An aspartate in a short loop between a strand and a helix sits at the heart of this site, flanked by other acidic side chains. It belongs to a GIY-YIG nuclease family protein from Neisseriaceae, and the binder is an antibody Fv. All structures and binding effects here are computed predictions, not laboratory measurements.

Target: MSYENILLAVDTLVRSPAVDYYLIGITRDVKGRRASYNSKAIGCKLFYILETDLDADSAIEMEERLFNEVTSNKQRLLYKKYNTLKRDNSHRASFGGRKGEDSNYSVYMAVWVKED

Starting design: VH: QVQLQQSRAELARPGASVKMSCKASGYDFTKKSMQWVKQRPGQALEWIGYIVPILGSTKNNQKFKDKATLTADKSSSTAYMQLSSLTSDDSAVYYCARSHGDAFYWGQGTTLTVSS VL: DIVLTQSPAILSVTPGDSVSLSCRASQSVGNHLHWYQQRSHESPRLLITYANKLESGIPSRFSGNGSGTDFTLNINSVETEDFGMYFCQQGDYLPLTFGGGTKLEIK

The predicted pose of the binder on its target:
Amino acid sequence: MSYENILLAVDTLVRSPAVDYYLIGITRDVKGRRASYNSKAIGCKLFYILETDLDADSAIEMEERLFNEVTSNKQRLLYKKYNTLKRDNSHRASFGGRKGEDSNYSVYMAVWVKED
Amino acid sequence: QVQLQQSRAELARPGASVKMSCKASGYDFTKKSMQWVKQRPGQALEWIGYIVPILGSTKNNQKFKDKATLTADKSSSTAYMQLSSLTSDDSAVYYCARSHGDAFYWGQGTTLTVSS
Amino acid sequence: DIVLTQSPAILSVTPGDSVSLSCRASQSVGNHLHWYQQRSHESPRLLITYANKLESGIPSRFSGNGSGTDFTLNINSVETEDFGMYFCQQGDYLPLTFGGGTKLEIK
Repeated sequence: MSYENILLAVDTLVRSPAVDYYLIGITRDVKGRRASYNSKAIGCKLFYILETDLDADSAIEMEERLFNEVTSNKQRLLYKKYNTLKRDNSHRASFGGRKGEDSNYSVYMAVWVKED
Repeated sequence: QVQLQQSRAELARPGASVKMSCKASGYDFTKKSMQWVKQRPGQALEWIGYIVPILGSTKNNQKFKDKATLTADKSSSTAYMQLSSLTSDDSAVYYCARSHGDAFYWGQGTTLTVSS
Repeated sequence: DIVLTQSPAILSVTPGDSVSLSCRASQSVGNHLHWYQQRSHESPRLLITYANKLESGIPSRFSGNGSGTDFTLNINSVETEDFGMYFCQQGDYLPLTFGGGTKLEIK
């Protein structure tokens, strides 16, 4: 599965008029992260897994590259629908800090949909 | 079983370039970063950098930024390192290693000898 | 860069002796400290990850302990196959760095 295909999937989803805004992240705990986003306080309705079983270096680089790509052009829906707090405050890439002991990271896309 | 098969020993002249290979098997090559390490007798091992095969992105030790170029071919599950502008200081054994968390599983090494 | 200082540089022992090898980091690396064995003319072999986790297939006479800056590799009852070089490596901070090694040799 290629980076280009991951980006194509994100772009395709974001173009849907049902999508209000979205966020890209990484996690070693898909179940916990999905539950956190689906909480009443956050209200995220959809949670897509874009890639699995990455080591920490690969996951961090993927998150950074996807973030840079989707925010690279302010005229695109990828930019306009990206979570404004994260978009405008730069996504932090893990660097020189503590890495997880296991190499089982997933890349995810959290999606907020418009009201019925 | 993870296996990393490195290319044969190289003999080169000062000023030349060499390109070494590291063929991976026993795991999904695109899911784990590939590390490169230099070993000279009487000196500590030196981390050169890594490549993330799913992205083709790299992170290099600043010491090797202009010396080593890391690439990967996903279709052949092979990582490459090119060393440029060779000097006698580049004579060493070079290892590829697959990430295991932030530890390493090592290939057998490639010996480079640079002589006039 | 994090400097890893291994001591002693050379450790001469008789098979059956128990030994401890030291690795000290110039600043805390938490538990991100790994140990390797390198026999003559071989590539490094991963022994211990994250200070104290024994790798699959490594004999139980090997163990590790420590955290932060001070780490120890223990070998209970050294066997003839254990002679060679031992390196520590930190994975917490880029650039990744290695200790200078301890040579375990027959007395």

Numbering runs sequentially along each chain, with binder residues marked HC (heavy chain) or LC (light chain). That aspartate, target Asp55, begins hydrogen-bonded to HC Ser33, while HC Lys31, Lys32 and Lys59 form salt bridges with target Glu51, Asp53 and Glu61, respectively. Each variant is built on, and compared with, the best design so far, called the baseline.

## Variant 1: HC S57Y, S99I

Predicted binding by the HC S57Y and S99I variant trails far behind the baseline. HC Ser57 originally grazes target Glu61, and HC Ser99 grazes target Asp55 and Asp57. The variant has no reliable pose. Larger, less polar side chains may crowd these carboxylates, but neither substitution is tested alone. Both are dropped.

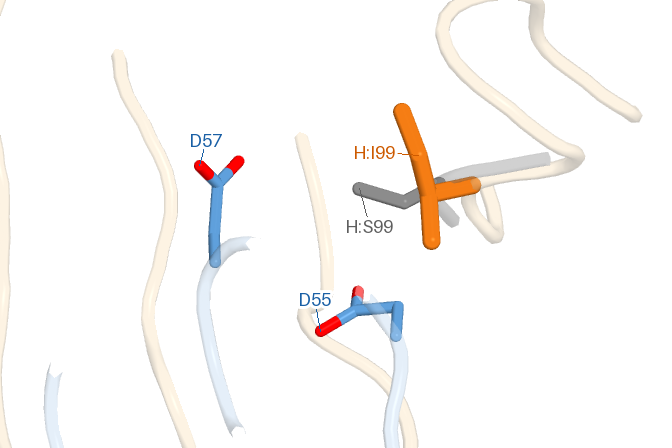
HC S99I near target Asp55 and Asp57, with the old side chain gray, the new one orange and target residues blue. Throughout, dashed lines are the polar contacts of just the one model drawn; some don't hold up in repeat predictions, and the text doesn't count them.

## Variant 2: HC S33T

Introduced into the baseline, HC S33T produces a large loss in predicted binding. The serine hydrogen-bonds to target Asp55 and Asp57, and its backbone also engages Asp55. With threonine, the binder cannot be placed confidently. Since the hydroxyl survives, the likely difficulty is the added methyl, branching close to the backbone. Serine stays.

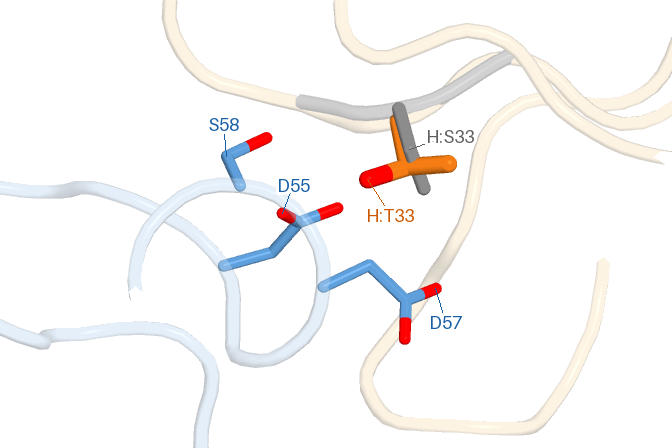
HC S33T overlaid on the baseline pose, with target Asp55, Asp57 and Ser58.

## Variant 3: HC Y50D, L55D

For HC Y50D with L55D, the computed verdict is a large loss. HC Tyr50 rests against target Asp57 and hydrogen-bonds to Glu61, while HC Leu55 lies on target Tyr3, Glu61 and Met62. No dependable pose emerges with the aspartates, which plausibly sacrifice packing and bring negative charge to an acidic surface. Neither is kept.

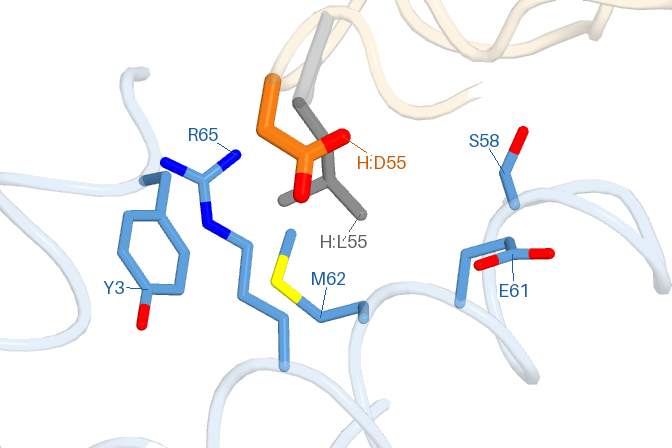
HC L55D overlaid on the baseline pose, with target Tyr3, Ser58, Glu61, Met62 and Arg65.

## Variant 4: HC V52A, LC L94H

HC V52A with LC L94H is, by prediction, probably a neutral change. Alanine retains valine's contact with target Ser58 but loses Glu61, which HC Ser57 now presses against. LC Leu94 contacts target Phe95, whereas histidine only skims target Asp57 and Lys99. LC Tyr50 also loses its hydrogen bond to the target Gly100 backbone. The baseline stands.

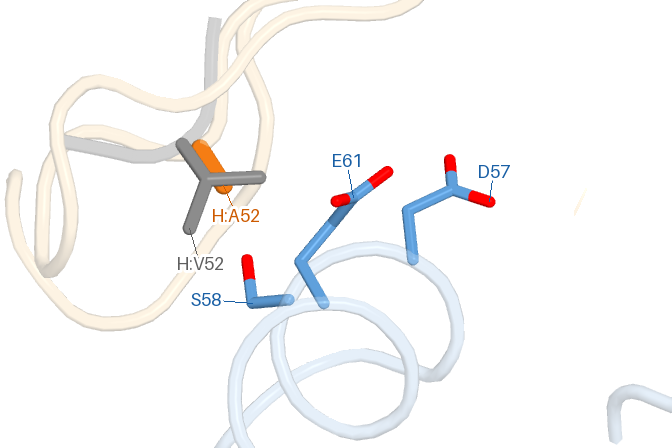
HC V52A beside target Asp57, Ser58 and Glu61.

## Variant 5: HC V52A, H100N, LC D92N

Predicted binding with HC V52A, HC H100N and LC D92N surpasses that of the baseline. Alanine here contacts both target Ser58 and Glu61, and HC position 100 has no lasting contact before or after. LC Asp92 only brushes the target loop from Gly96 to Arg98, but asparagine makes a backbone-to-backbone hydrogen bond with Arg98. HC Lys59 adds a salt bridge to target Glu64. Shedding a negative charge may help, though credit cannot be divided. All three substitutions carry forward.

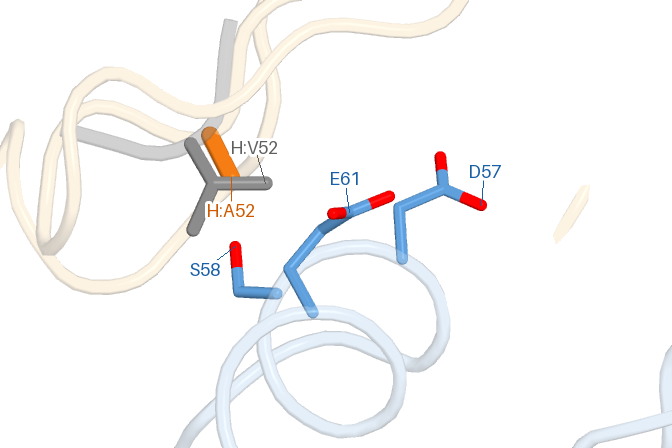
HC V52A in this variant, with target Asp57, Ser58 and Glu61.

## Variant 6: HC S57R, G101P

Adding HC S57R and G101P causes a steep loss in modelled binding. HC Ser57 contacts target Glu61 and hydrogen-bonds to Arg65, while HC Gly101 lightly touches target Arg98, Glu101 and Ser103. The variant's pose is uncertain. Arginine might repel target Arg65, or proline might distort the third HC binding loop. Both are discarded.

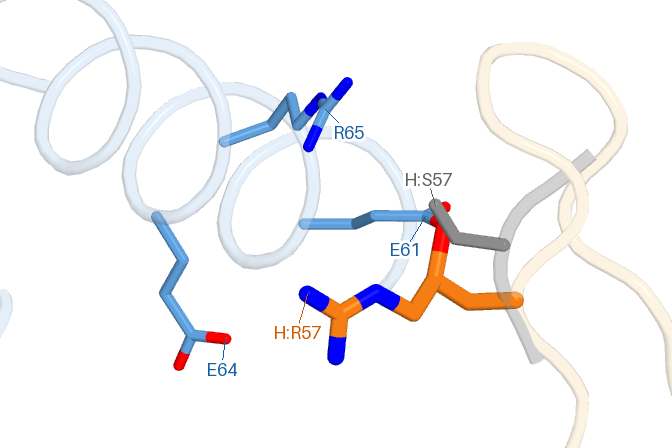
HC S57R near target Glu61, Glu64 and Arg65.

## Variant 7: HC L55V

For HC L55V alone, the predicted verdict is a gain. Like leucine, valine nestles against target Tyr3, Glu61, Met62 and Arg65. Its backbone also hydrogen-bonds to Arg65, although leucine does that in the starting design. The HC Ser33 backbone gains a bond to target Ser58, while LC contacts with target Arg98 and Gly100 thin out. The shorter side chain may seat the HC better on the helix. Valine joins the baseline.

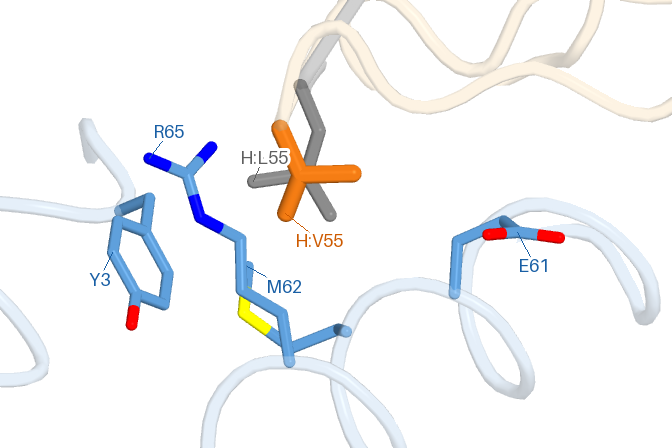
HC L55V against target Tyr3, Glu61, Met62 and Arg65.

## Variant 8: HC V55L, LC N92D

HC V55L with LC N92D is predicted to make a worse binder. Leucine retains valine's partners, but aspartate loses the backbone bond to target Arg98. The pose shifts, parting HC Ser33 from target Ser58 and LC Tyr93 from target Gly97. Leucine has already compared unfavorably with valine, so the aspartate's share is unclear. Neither reversion is retained.

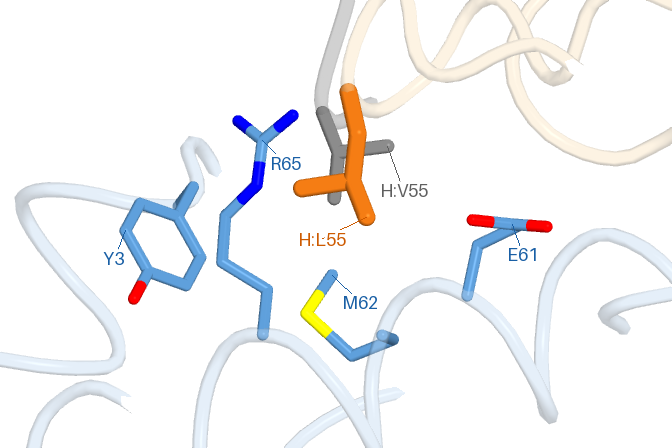
HC V55L against target Tyr3, Glu61, Met62 and Arg65.

## Variant 9: HC S33D, I54S, K59D

Computed binding by the HC S33D, I54S and K59D variant falls far below the baseline. Beforehand, HC Ser33 bonds to target Asp55, Asp57 and Ser58, HC Ile54 covers target Glu51 and Met62, and HC Lys59 pairs with target Glu61 and Glu64. Afterward there is no trustworthy pose. Acids facing acids, together with lost hydrophobic contact, are a reasonable explanation. The baseline is unchanged.

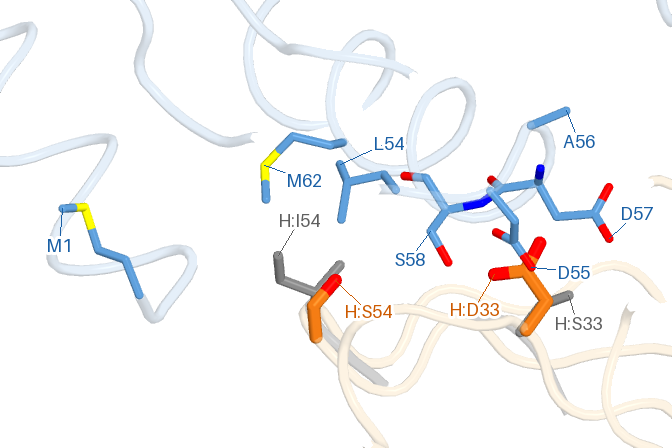
HC S33D and I54S overlaid on the baseline pose, with target residues including Asp55, Asp57, Ser58 and Met62.

## Variant 10: HC S33R, D102Y, LC Y93S

Introduced together, HC S33R, HC D102Y and LC Y93S produce a loss in predicted binding. Arginine replaces serine's hydrogen bonds with salt bridges to target Asp55 and Asp57. HC Tyr102 keeps the aspartate's contact with target Arg98 and adds a hydrogen bond to Asp57. However, LC Ser93 lets go of target Gly97, HC Gln35 loses its bond to target Asp57, and HC Lys31 and Lys32 lose contacts with target Asp55. Attractive new pairings may not repay the disruption of an existing network. None is adopted.

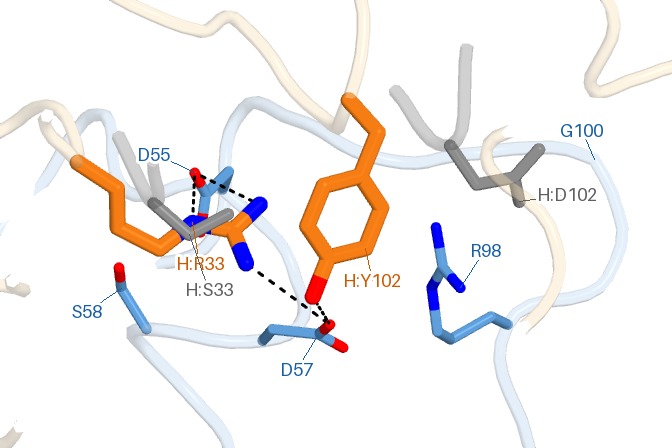
HC S33R and D102Y with target Asp55, Asp57, Ser58, Arg98 and Gly100.

## Variant 11: HC S33Y, LC L94M

The computed verdict on HC S33Y with LC L94M is a heavy loss. HC Ser33 is closely engaged with target Asp55, Asp57 and Ser58, whereas LC Leu94 hardly reaches target Arg98. The variant finds no convincing pose. Disruption of the serine's bonds seems the likelier cause, though methionine may contribute. Both are set aside.

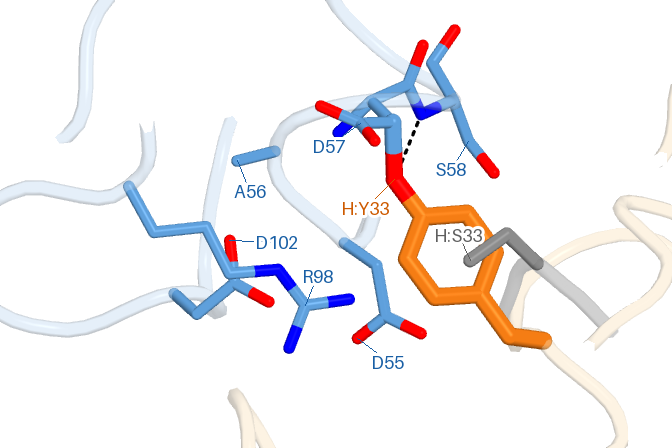
HC S33Y among target residues including Asp55, Asp57, Ser58 and Arg98.

## Variant 12: LC N92W, L94K

LC N92W with L94K is expected to give a better binder. Tryptophan lies against target Arg98 in place of asparagine's backbone bond, and lysine trades leucine's glancing contact for a salt bridge with target Asp57. HC Ser33, meanwhile, releases that aspartate. An aromatic ring suits arginine and a positive charge suits aspartate, so either substitution could be responsible. Both enter the baseline.

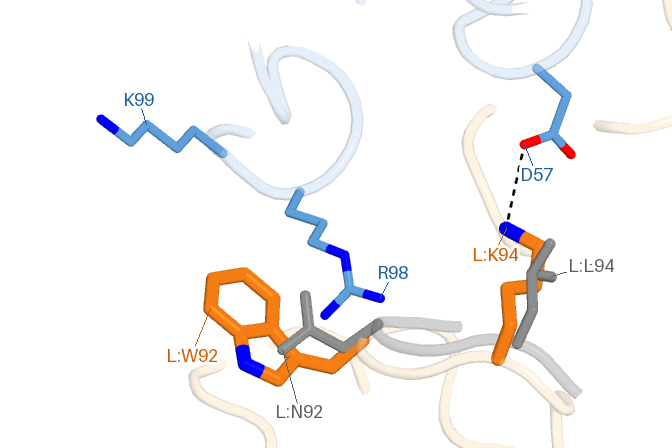
LC N92W and L94K with target Asp57, Arg98 and Lys99.

## Variant 13: HC S99N, A103G

Modelled binding by the HC S99N and A103G variant exceeds that of the baseline. HC Ser99 hydrogen-bonds to target Asp55, yet asparagine merely grazes Asp55 and Asp57. HC position 103 makes no stable contact either way. LC Tyr50 gains a bond to the target Asp102 backbone as HC Lys31 loses one to target Asp55. These contacts do not explain the gain. Both substitutions are kept.

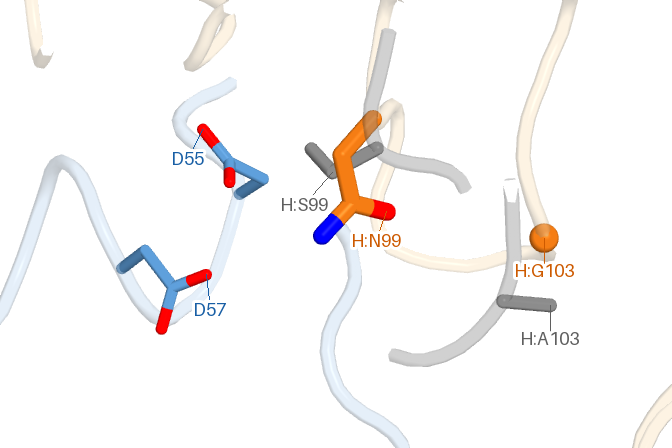
HC S99N and A103G with target Asp55 and Asp57.

## Variant 14: HC V55L, LC W92D

Placed in the baseline, HC V55L and LC W92D produce a large predicted loss in binding. Leucine again preserves valine's contacts. LC Trp92 holds target Arg98 through packing and a backbone hydrogen bond, while aspartate makes no sustained contact despite its complementary charge. The drop is larger than in variant 8, which suggests, without isolating it, that tryptophan matters. Valine and tryptophan stay.

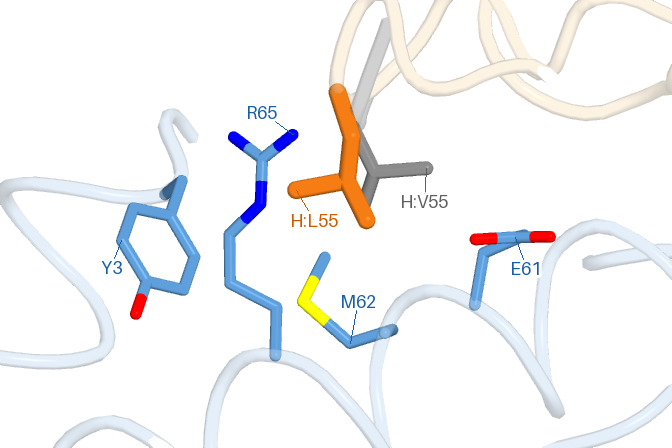
HC V55L in this variant, with target Tyr3, Glu61, Met62 and Arg65.

## Variant 15: HC G101L, LC Y50W

HC G101L with LC Y50W probably makes a worse binder, according to the prediction. Leucine presses on target Asp102 and Ser103, which glycine only brushes. Tryptophan rests on target Gly100, giving up tyrosine's contact with target Glu101 and its bond to the Asp102 backbone. LC His32 also loses its bond to target Gly100. These losses may outweigh new hydrogen bonds from HC Asn99 to target Asp55 and Asp57. Neither substitution is kept.

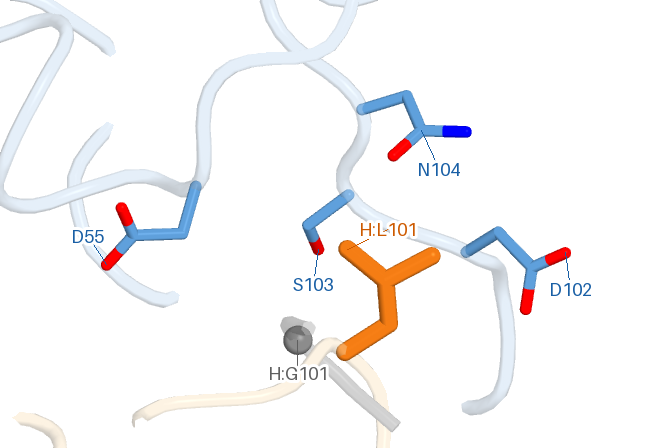
HC G101L with target Asp55, Asp102, Ser103 and Asn104.

## The resulting design

The best design is variant 13, predicted to bind far better than the start, with a confidently modelled interface. It carries HC V52A, L55V, S99N, H100N and A103G, plus LC D92W and L94K.

Final design: VH: QVQLQQSRAELARPGASVKMSCKASGYDFTKKSMQWVKQRPGQALEWIGYIAPIVGSTKNNQKFKDKATLTADKSSSTAYMQLSSLTSDDSAVYYCARNNGDGFYWGQGTTLTVSS VL: DIVLTQSPAILSVTPGDSVSLSCRASQSVGNHLHWYQQRSHESPRLLITYANKLESGIPSRFSGNGSGTDFTLNINSVETEDFGMYFCQQGWYKPLTFGGGTKLEIK

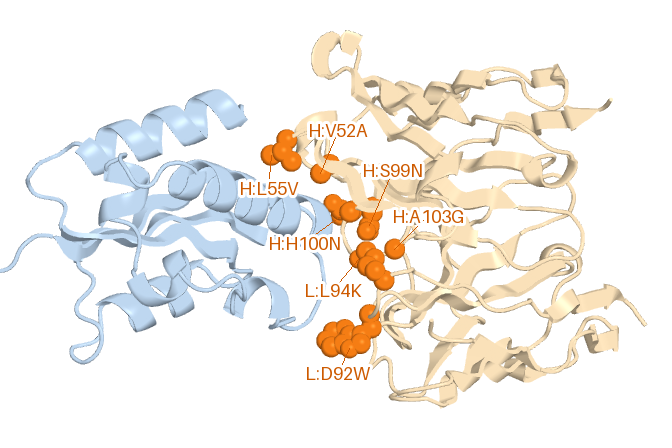
The final complex, with the target pale blue, the binder pale orange and side chains that differ from the start as orange spheres.

## What the target wants

The predictions favor positive charges facing the target's acids: HC Lys31, Lys32 and Lys59 opposite Glu51, Asp53 and Glu61, and LC Lys53 and Lys94 opposite Glu101 and Asp57. At the center they favor a small hydrogen-bonding residue, HC Ser33, on target Asp55, supported by HC Gln35 and Tyr50 along the helix.

Compact hydrophobic side chains suit the patch around target Met62, with HC Ile54 retained and valine preferred over leucine at HC 55. The target loop from Arg98 to Asp102 is best met by aromatic residues that also hydrogen-bond through side chain or backbone: LC His32, Tyr50 and Trp92.

The predictions argue against replacing HC Ser33, even with threonine. More tentatively, because these substitutions come in combinations, they disfavor aspartate at HC 50, 55 or 59 or LC 92, bulky residues at HC 57, and replacing HC Gly101 or LC Tyr50.